# Substitutions in a minibinder against a LytR/AlgR family response regulator

The target is a LytR/AlgR family response regulator transcription factor from Peptostreptococcaceae, possibly a single domain of it.

Target sequence: SMIKVLICDDDKIVRDDIANIAKESGYVDYVKKVKDGIEAIEFIKNEKIDLLIIDIDMPYKNGIDSAEEILSIDKDIHIVFVTGFADYSLESFKVHPIDFVVKPFKKEKILDSINIAIDHINSHKIANNNFIEDTL

Starting binder sequence: DLEEIDKALKAIERLAERSDDERVLRFLLFLIFTLLRELSIFHSRNRGDPEAERRYFELPAIAYELIDAIVERIERVRRRRRRRRRRRRRRRR

Structure prediction before any mutation:
């Protein structure tokens, strides 16, 4: 299944790198790039996405606070955090992300996160179909 | 593999219940996350197997509940530290 990805990172080089990797996966319908959490939140208000890949350490509104607000708008979005340090903040775990990626990262780490997201999305579709069939 | 993941989650739960050391508790959170990644990999390789499909819904729910419990425990530890610091400041003035 093809997925829609939103990438949020204040570093243009990192943002572009993640986007190129996502496009190479073969499973991504499109990629939207934004530079901060405010832009990410505004985009989600008007557009559906499946996966948010978001930097934790951003100025003004950090990635965790941004992800929490995004999930309050659409709880079905899957979250991958990108971080410059492996000491994961306590608040990040409360978001229930599907993955953490530590900078600097190899291409395979981003591809793994996308594959995990696809598996989660497909599993939810199968479960919903089975529930509907059982209730009929 | 699924049995090993389940056993690991139960072991992590027991260790979390016995610890008030935030560094230990944060390490346990990391281990749970690692197990969630392993579960996703296992499920992707075993789609269609009835046991794998059933466990894929059960085990992540257990893991996330454990994450939430450990997070709450860390918050309690942090609140106790703040109360002790405030009492010390009031006495020092």
């Amino acid at each position: 299944s093809m997925i829609k990805v939103l990438i949020c990172d204040d570093d243009k080089i990192v943002r572009d790198d993640i986007a190129n990797i996502a496009k190479e996966s073969g499973y991504v319908d499109y990629v939207k790039k934004v530079k901060d959490g405010i832009e990410a939140i505004e985009f989600i208000k008007n557009e559906k996405i499946d996966l948010l890949i978001i930097d934790i350490d951003m100025p003004y509104k950090n990635g965790i606070d941004s992800a929490e607000e995004i999930l309050s708008i659409d709880k079905d979005i899957h979250i991958v955090f990108v971080t410059g340090f492996a000491d994961y903040s306590l608040e990040s775990f409360k978001v229930h992300p599907i993955d953490f990626v530590v900078k600097p990262f190899k291409k395979e780490k981003i591809l793994d996160s996308i594959n995990i997201a696809i598996d989660h999305i497909n599993s939810h579709k199968i479960a919903n179909n089975n529930f509907i069939e059982d209730t009929l | 593999d699924l049995e090993e993941i389940d056993k690991a989650l139960k072991a992590i739960e027991r260790l979390a219940e016995r610890s008030d050391d935030e560094r230990v508790l944060r390490f346990l959170l990391f281990l749970i996350f690692t197990l969630l990644r392993e579960l996703s990999i296992f499920h992707s390789r075993n789609r269609g197997d009835p046991e794998a499909e059933r466990r894929y819904f059960e085990l992540p729910a257990i893991a996330y509940e454990l994450i939430d419990a450990i997070v709450e425990r860390i918050e309690r530890v942090r609140r106790r530290r703040r109360r002790r610091r405030r009492r010390r400041r009031r006495r020092r003035r």

All structures and binding effects described here are computed predictions, not measurements.

Round 1. The starting binder, the first baseline, receives R26->A, D68->Y and E75->L. In helix 2, R26 forms a salt bridge with target D87 and a hydrogen bond to the Y88 backbone. In helix 3, D68 hydrogen-bonds to target H96, and E75 pairs with K94. The variant is predicted to bind worse and is dropped. It cannot be placed reliably on the target, perhaps because the substitutions strip away charged groups that orient both helices.

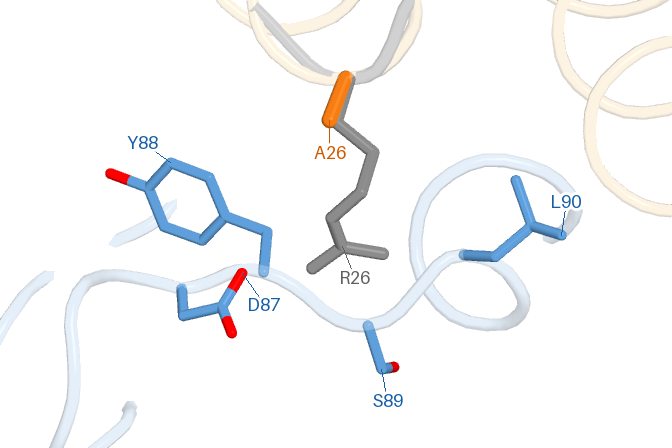
R26->A near target D87 and Y88, with the variant laid onto the earlier pose (old side chain gray, new one orange, target residues blue). Each close-up shows one of several predicted models, with close polar atoms joined by dashes; some don't hold up in repeat predictions, and the text doesn't count them.

Round 2. The substitutions are L29->F, F33->L, R47->Y and Y56->E. L29 rests against target F93, F33 covers I98, D99 and F100, the loop residue R47 grazes D119, and Y56 hydrogen-bonds to D119 and H120. Together they are predicted to be harmful and are discarded. The pose becomes uncertain, but a smaller side chain at 33 and an acid facing target D119 are plausible liabilities.

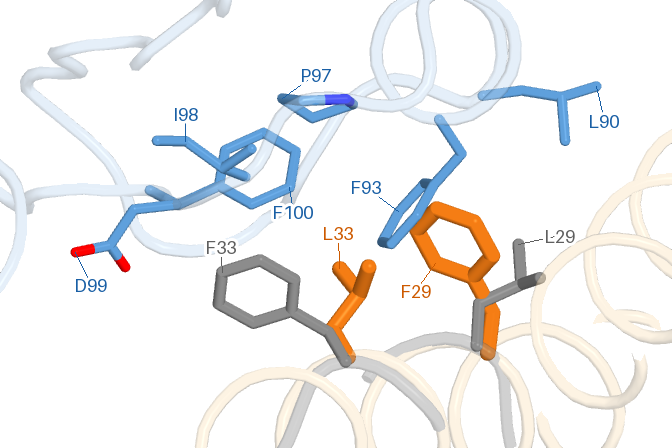
F33->L and L29->F near target F93, I98 and F100, with the variant laid onto the earlier pose.

Round 3. L29->M, V71->T and I74->W alter a hydrophobic cluster in which L29 meets target F93, V71 meets L90 and K94, and I74 meets L90. The modelled interface deteriorates, so the baseline stays. No dependable pose emerges, though a polar threonine and a bulky tryptophan may fit poorly around target L90.

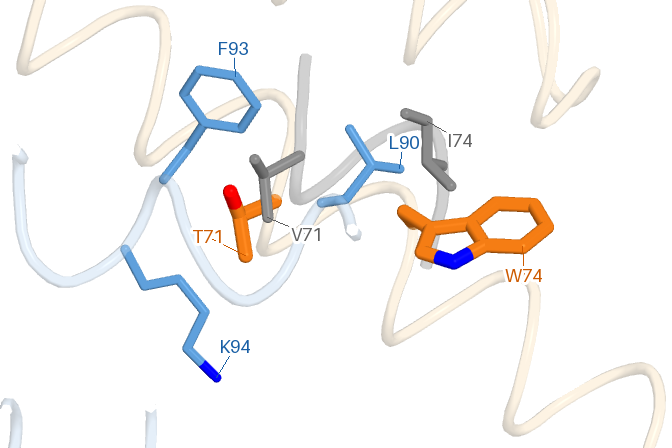
V71->T and I74->W beside target L90, F93 and K94.

Round 4. F33->Y and S44->R both fall in helix 2, where F33 lies on target strand residues D99 and F100 and neighbouring I98, and S44 only brushes D119. This variant is predicted to bind far better and becomes the baseline. Y33 keeps the old contacts, reaches target F93 and P97, and hydrogen-bonds to the P97 backbone. R44 lies against target N115 and forms a salt bridge with D119. Both add polar anchoring, so either could account for the gain.

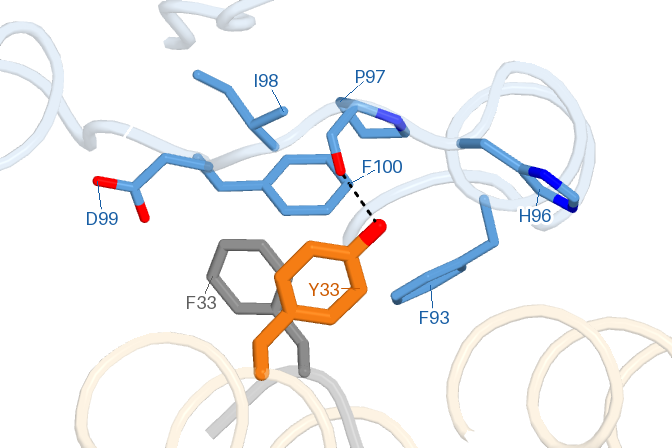
F33->Y among target F93, P97, I98, D99 and F100.

Round 5. Y33->N replaces the ring spanning target F93 and P97 through F100, while R54->E changes a helix 3 residue with no lasting target contact. The modelled interface deteriorates sharply, and the pair is rejected. N33 retains only target F100, and binder Y64 loses a hydrogen bond to the P97 backbone. Since E54 also stays clear of the target, the likelier cause is that asparagine is too small and polar for this largely hydrophobic patch.

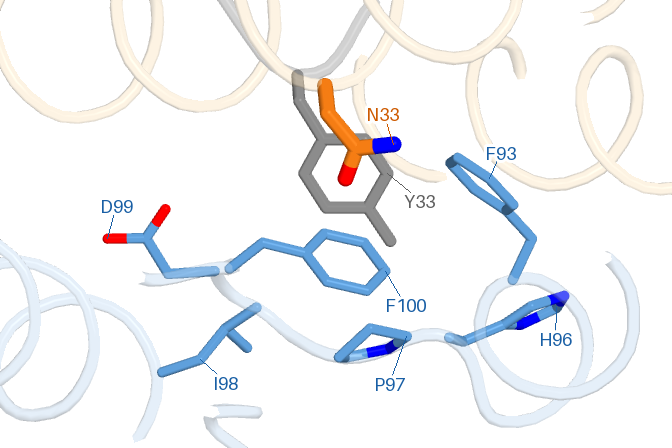
Y33->N facing target F93, P97 and F100.

Round 6. Helix 3 receives P50->E, F57->L and Y64->F. Only Y64 engages the target consistently, touching H96 and hydrogen-bonding to the P97 backbone. The set is predicted to be helpful and is carried forward. F64 lies against target H96 and P97 without the hydrogen bond, L57 reaches S123, and E50 makes no persistent contact. Binder P60 and V71 gain contacts with target H120 and F93, respectively, suggesting that the helix seats more closely.

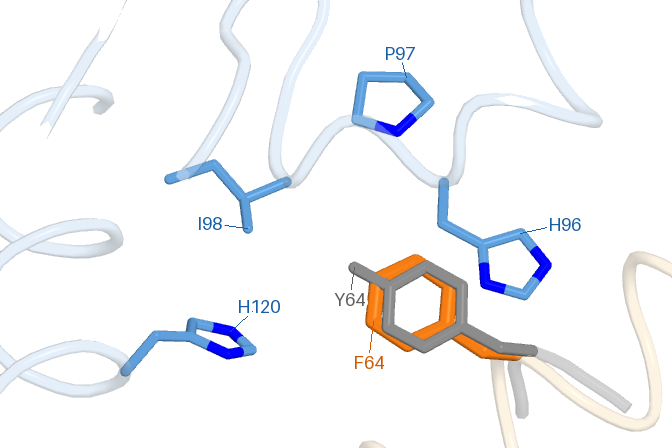
Y64->F next to target H96, P97 and H120.

Round 7. R26->F removes the arginine bonded to target D87 and Y88, and F64->L removes the ring on H96 and P97. Predicted binding is worse, and neither is kept. F26 turns to target L90 and F93, while L64 holds H96 but loses P97. Binder D68 also loses its packing against H96. Either the missing polar bonds or the reduced coverage at 64 could be responsible.

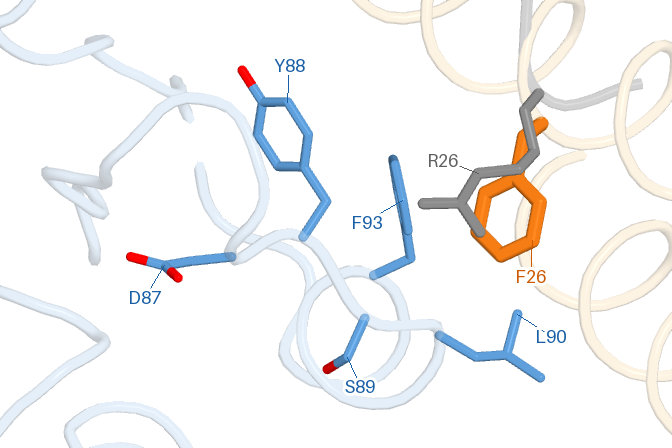
R26->F near target D87, Y88, L90 and F93.

Round 8. F64->Y acts at target H96 and P97, and R78->Y changes a helix 3 residue resting on L90. The pair is predicted to be harmless but no help, leaving the baseline in place. Y64 recovers the hydrogen bond to the target P97 backbone, and Y78 still covers L90. The hydroxyl at 64 apparently adds little, and the L90 contact does not seem to need a charge at 78.

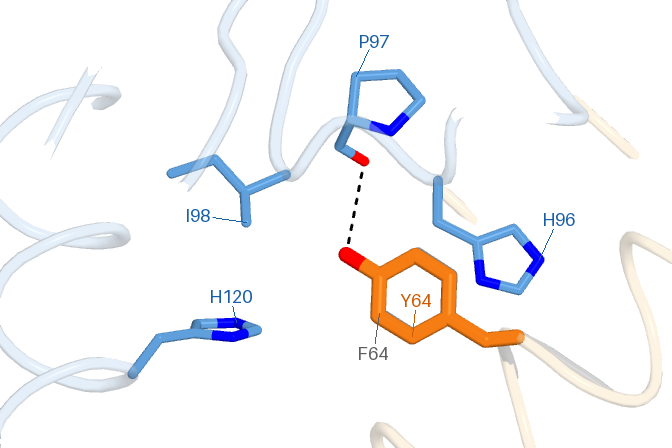
F64->Y beside target H96 and P97.

Round 9. R26->L, R47->A and F64->N are made together. In this baseline, R26 bonds to target D87 and Y88, R47 forms a salt bridge with D119, and F64 covers H96 and P97. The combination is predicted to be very harmful and is abandoned. The binder shifts: L26 lies along target Y88, S89, L90 and F93, A47 loses D119, and N64 leaves its patch. Giving up salt bridges at both ends of the interface and the ring between them probably loosens the whole pose.

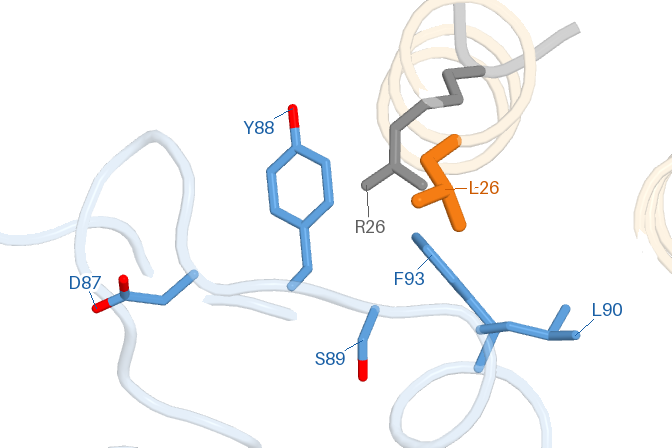
R26->L near target Y88, S89, L90 and F93.

Round 10. F30->H in helix 2 accompanies E51->R and R81->H in helix 3. None of the old residues touches the target consistently in the baseline. The modelled interface improves, and all three are adopted. H30 sits against target Y88 and hydrogen-bonds to the A86 backbone, while binder R26 gains a bond to the D87 backbone. R51 and H81 remain out of contact, so a polar ring gripping this target loop is the likeliest explanation, although it is not tested alone.

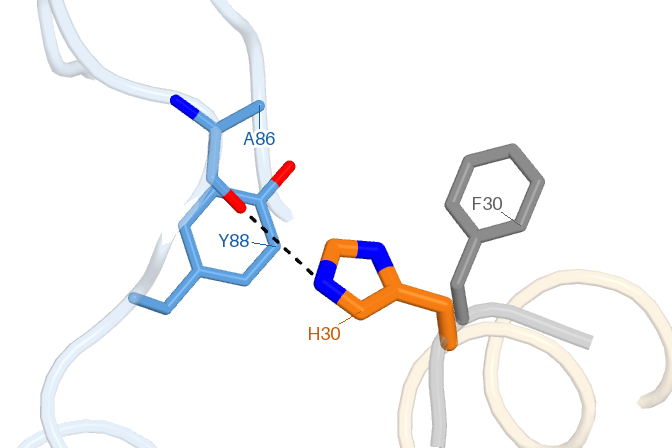
F30->H at target A86 and Y88.

Round 11. H43->K changes a residue hydrogen-bonded to target D119, and Y56->H changes one lying across D119, H120 and S123. Predicted binding is essentially unchanged, and the baseline is retained. K43 hydrogen-bonds to target S123 and the D119 backbone, whereas H56 falls out of contact. The gain at one position may offset the loss at the other.

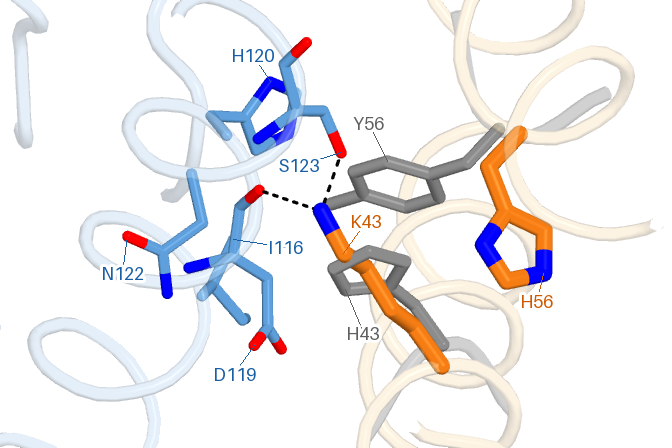
H43->K and Y56->H along target D119, H120 and S123.

Round 12. Y33->F removes the hydroxyl bonded to the target P97 backbone, and E75->K reverses the charge paired with K94. The variant is predicted to bind much worse and is set aside. F33 keeps most of the patch but loses target D99 and the hydrogen bond. K75 puts a positive charge beside target K94, which now pairs with binder E72. Repulsion and weaker anchoring at 33 may both contribute.

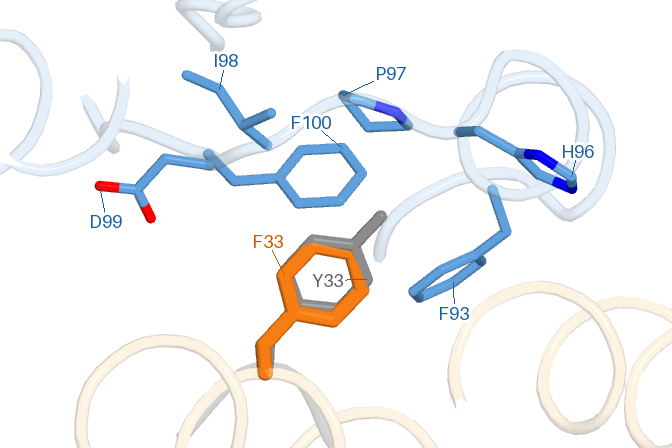
Y33->F among target F93, P97, D99 and F100.

Round 13. The substitutions are D49->S in the loop and E53->A, P60->V and E72->D in helix 3. E53 touches target I126 and P60 touches H120, while the other two make no regular contact. They are predicted to be helpful and form the new baseline. A53 fits against target S123 and I126, V60 keeps H120, S49 grazes I126, and D72 stays clear. Binder R54 now bonds to the target A127 backbone, and Y56 to H120. A smaller residue at 53 and removal of a proline from the helix may let it settle against the target.

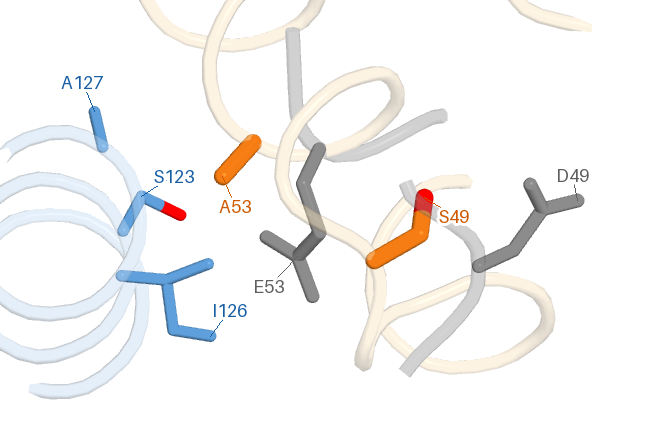
E53->A and D49->S near target S123, I126 and A127.

Round 14. R47->D, E50->L and F64->W come next. R47 now only skims target D119, E50 skims I126, A127 and N129, and F64 covers H96 and P97. The modelled interface neither improves nor deteriorates, so the set is not adopted. D47 is out of contact, L50 meets target I126 and N130, and W64 spans H96 and H120. Binder R54 loses target A127, which may cancel these gains. Position 64 appears to have room for a larger ring.

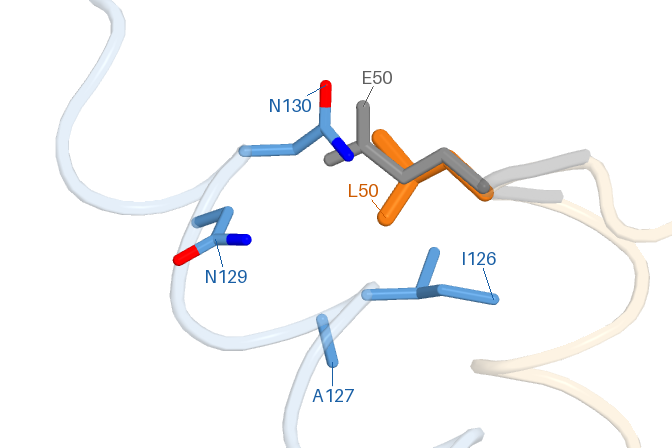
E50->L near target I126, A127, N129 and N130.

Round 15. R26->K replaces the arginine bonded to the target Y88 backbone, and Y33->M replaces the tyrosine on F93, P97, D99 and F100. These substitutions are predicted to be harmless, without displacing the baseline. K26 forms a salt bridge with target D87, and M33 retains F93, D99 and F100. Unless K26 is compensating, a long hydrophobic side chain can serve at 33 without the bond to P97.

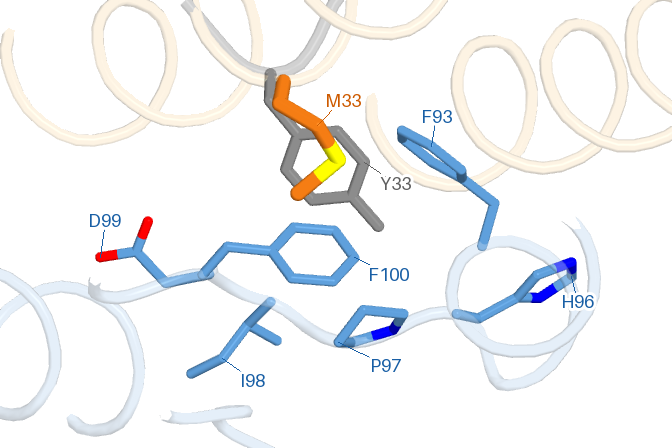
Y33->M against target F93, D99 and F100.

Round 16. R26->F is paired with F64->Y, changing the residues at the target Y88 backbone and at H96 and P97. The variant is predicted to bind about as well as the baseline, which stands. F26 again lies on target L90 and F93, and Y64 bonds to the P97 backbone. This points to leucine at 64 as the likelier problem in round 7, although the baseline has changed since then.

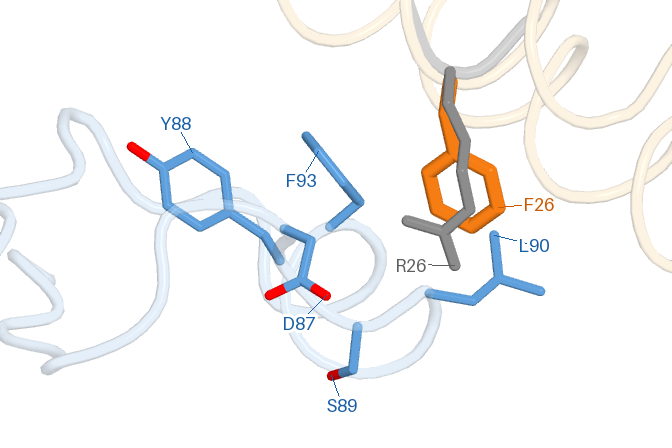
R26->F beside target Y88, L90 and F93.

Round 17. H30->P, Y33->E, I41->A and R54->E are combined. H30 holds target A86 and Y88, Y33 covers the patch from F93 to F100, R54 bonds to the A127 backbone, and I41 has no regular target contact. The set is predicted to be harmful and is not kept. P30 leaves the target loop, E33 retains only F93 and F100, E54 hardly reaches A127, and A41 remains clear. The lost backbone bonds, a proline within helix 2 and an acid near target D99 could each contribute.

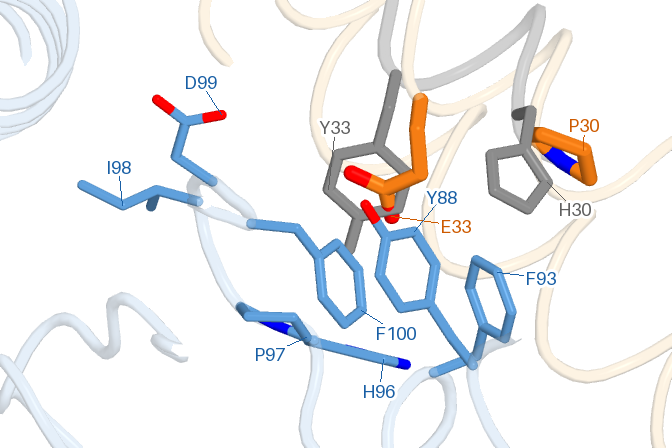
Y33->E and H30->P near target Y88, F93, D99 and F100.

The best design is the round 13 baseline, which also carries the substitutions from rounds 4, 6 and 10. It is predicted to bind far better than the start, with a confidently modelled interface.

Final binder sequence: DLEEIDKALKAIERLAERSDDERVLRFLLHLIYTLLRELSIFHRRNRGSERAARRYLELVAIAFELIDAIVDRIERVRRRHRRRRRRRRRRRR

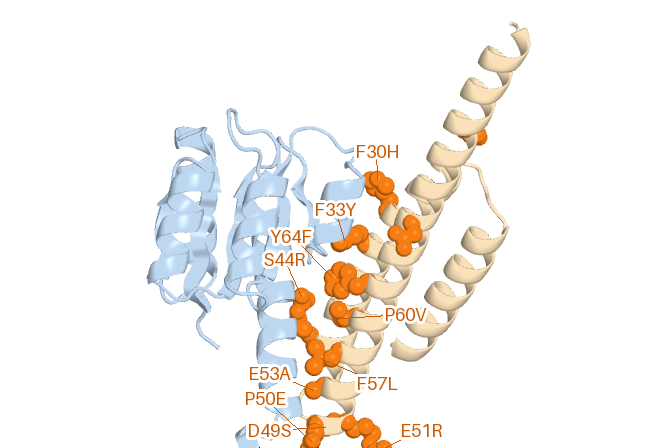
The final complex, with the target pale blue, the binder pale orange and side chains that differ from the start as orange spheres.

The predictions favor a hydrophobic core with polar anchors around it, although every substitution was tested in combination. At the centre, binder position 33 suits a large, uncharged side chain that reaches target F93, D99 and F100, with tyrosine preferred and methionine tolerated. Position 64 suits an aromatic ring against target H96. Binder L29, I67, V71 and I74 supply nonpolar cover for target L90 and F93.

At the edges, the favored design has histidine at 30 for the target A86 and Y88 loop, arginines at 37 and 44 for D99 and D119, and acids at 68 and 75 for H96 and K94. Position 26 accepts arginine, lysine or phenylalanine. Along the target helix from H120 to A127, compact A53, L57 and V60 fit beside the hydrogen-bonding Y56 and R54.

The predictions argue against short polar or acidic residues at 33, leucine or asparagine at 64, a positive charge at 75, proline at 30, and removing several salt bridges at once.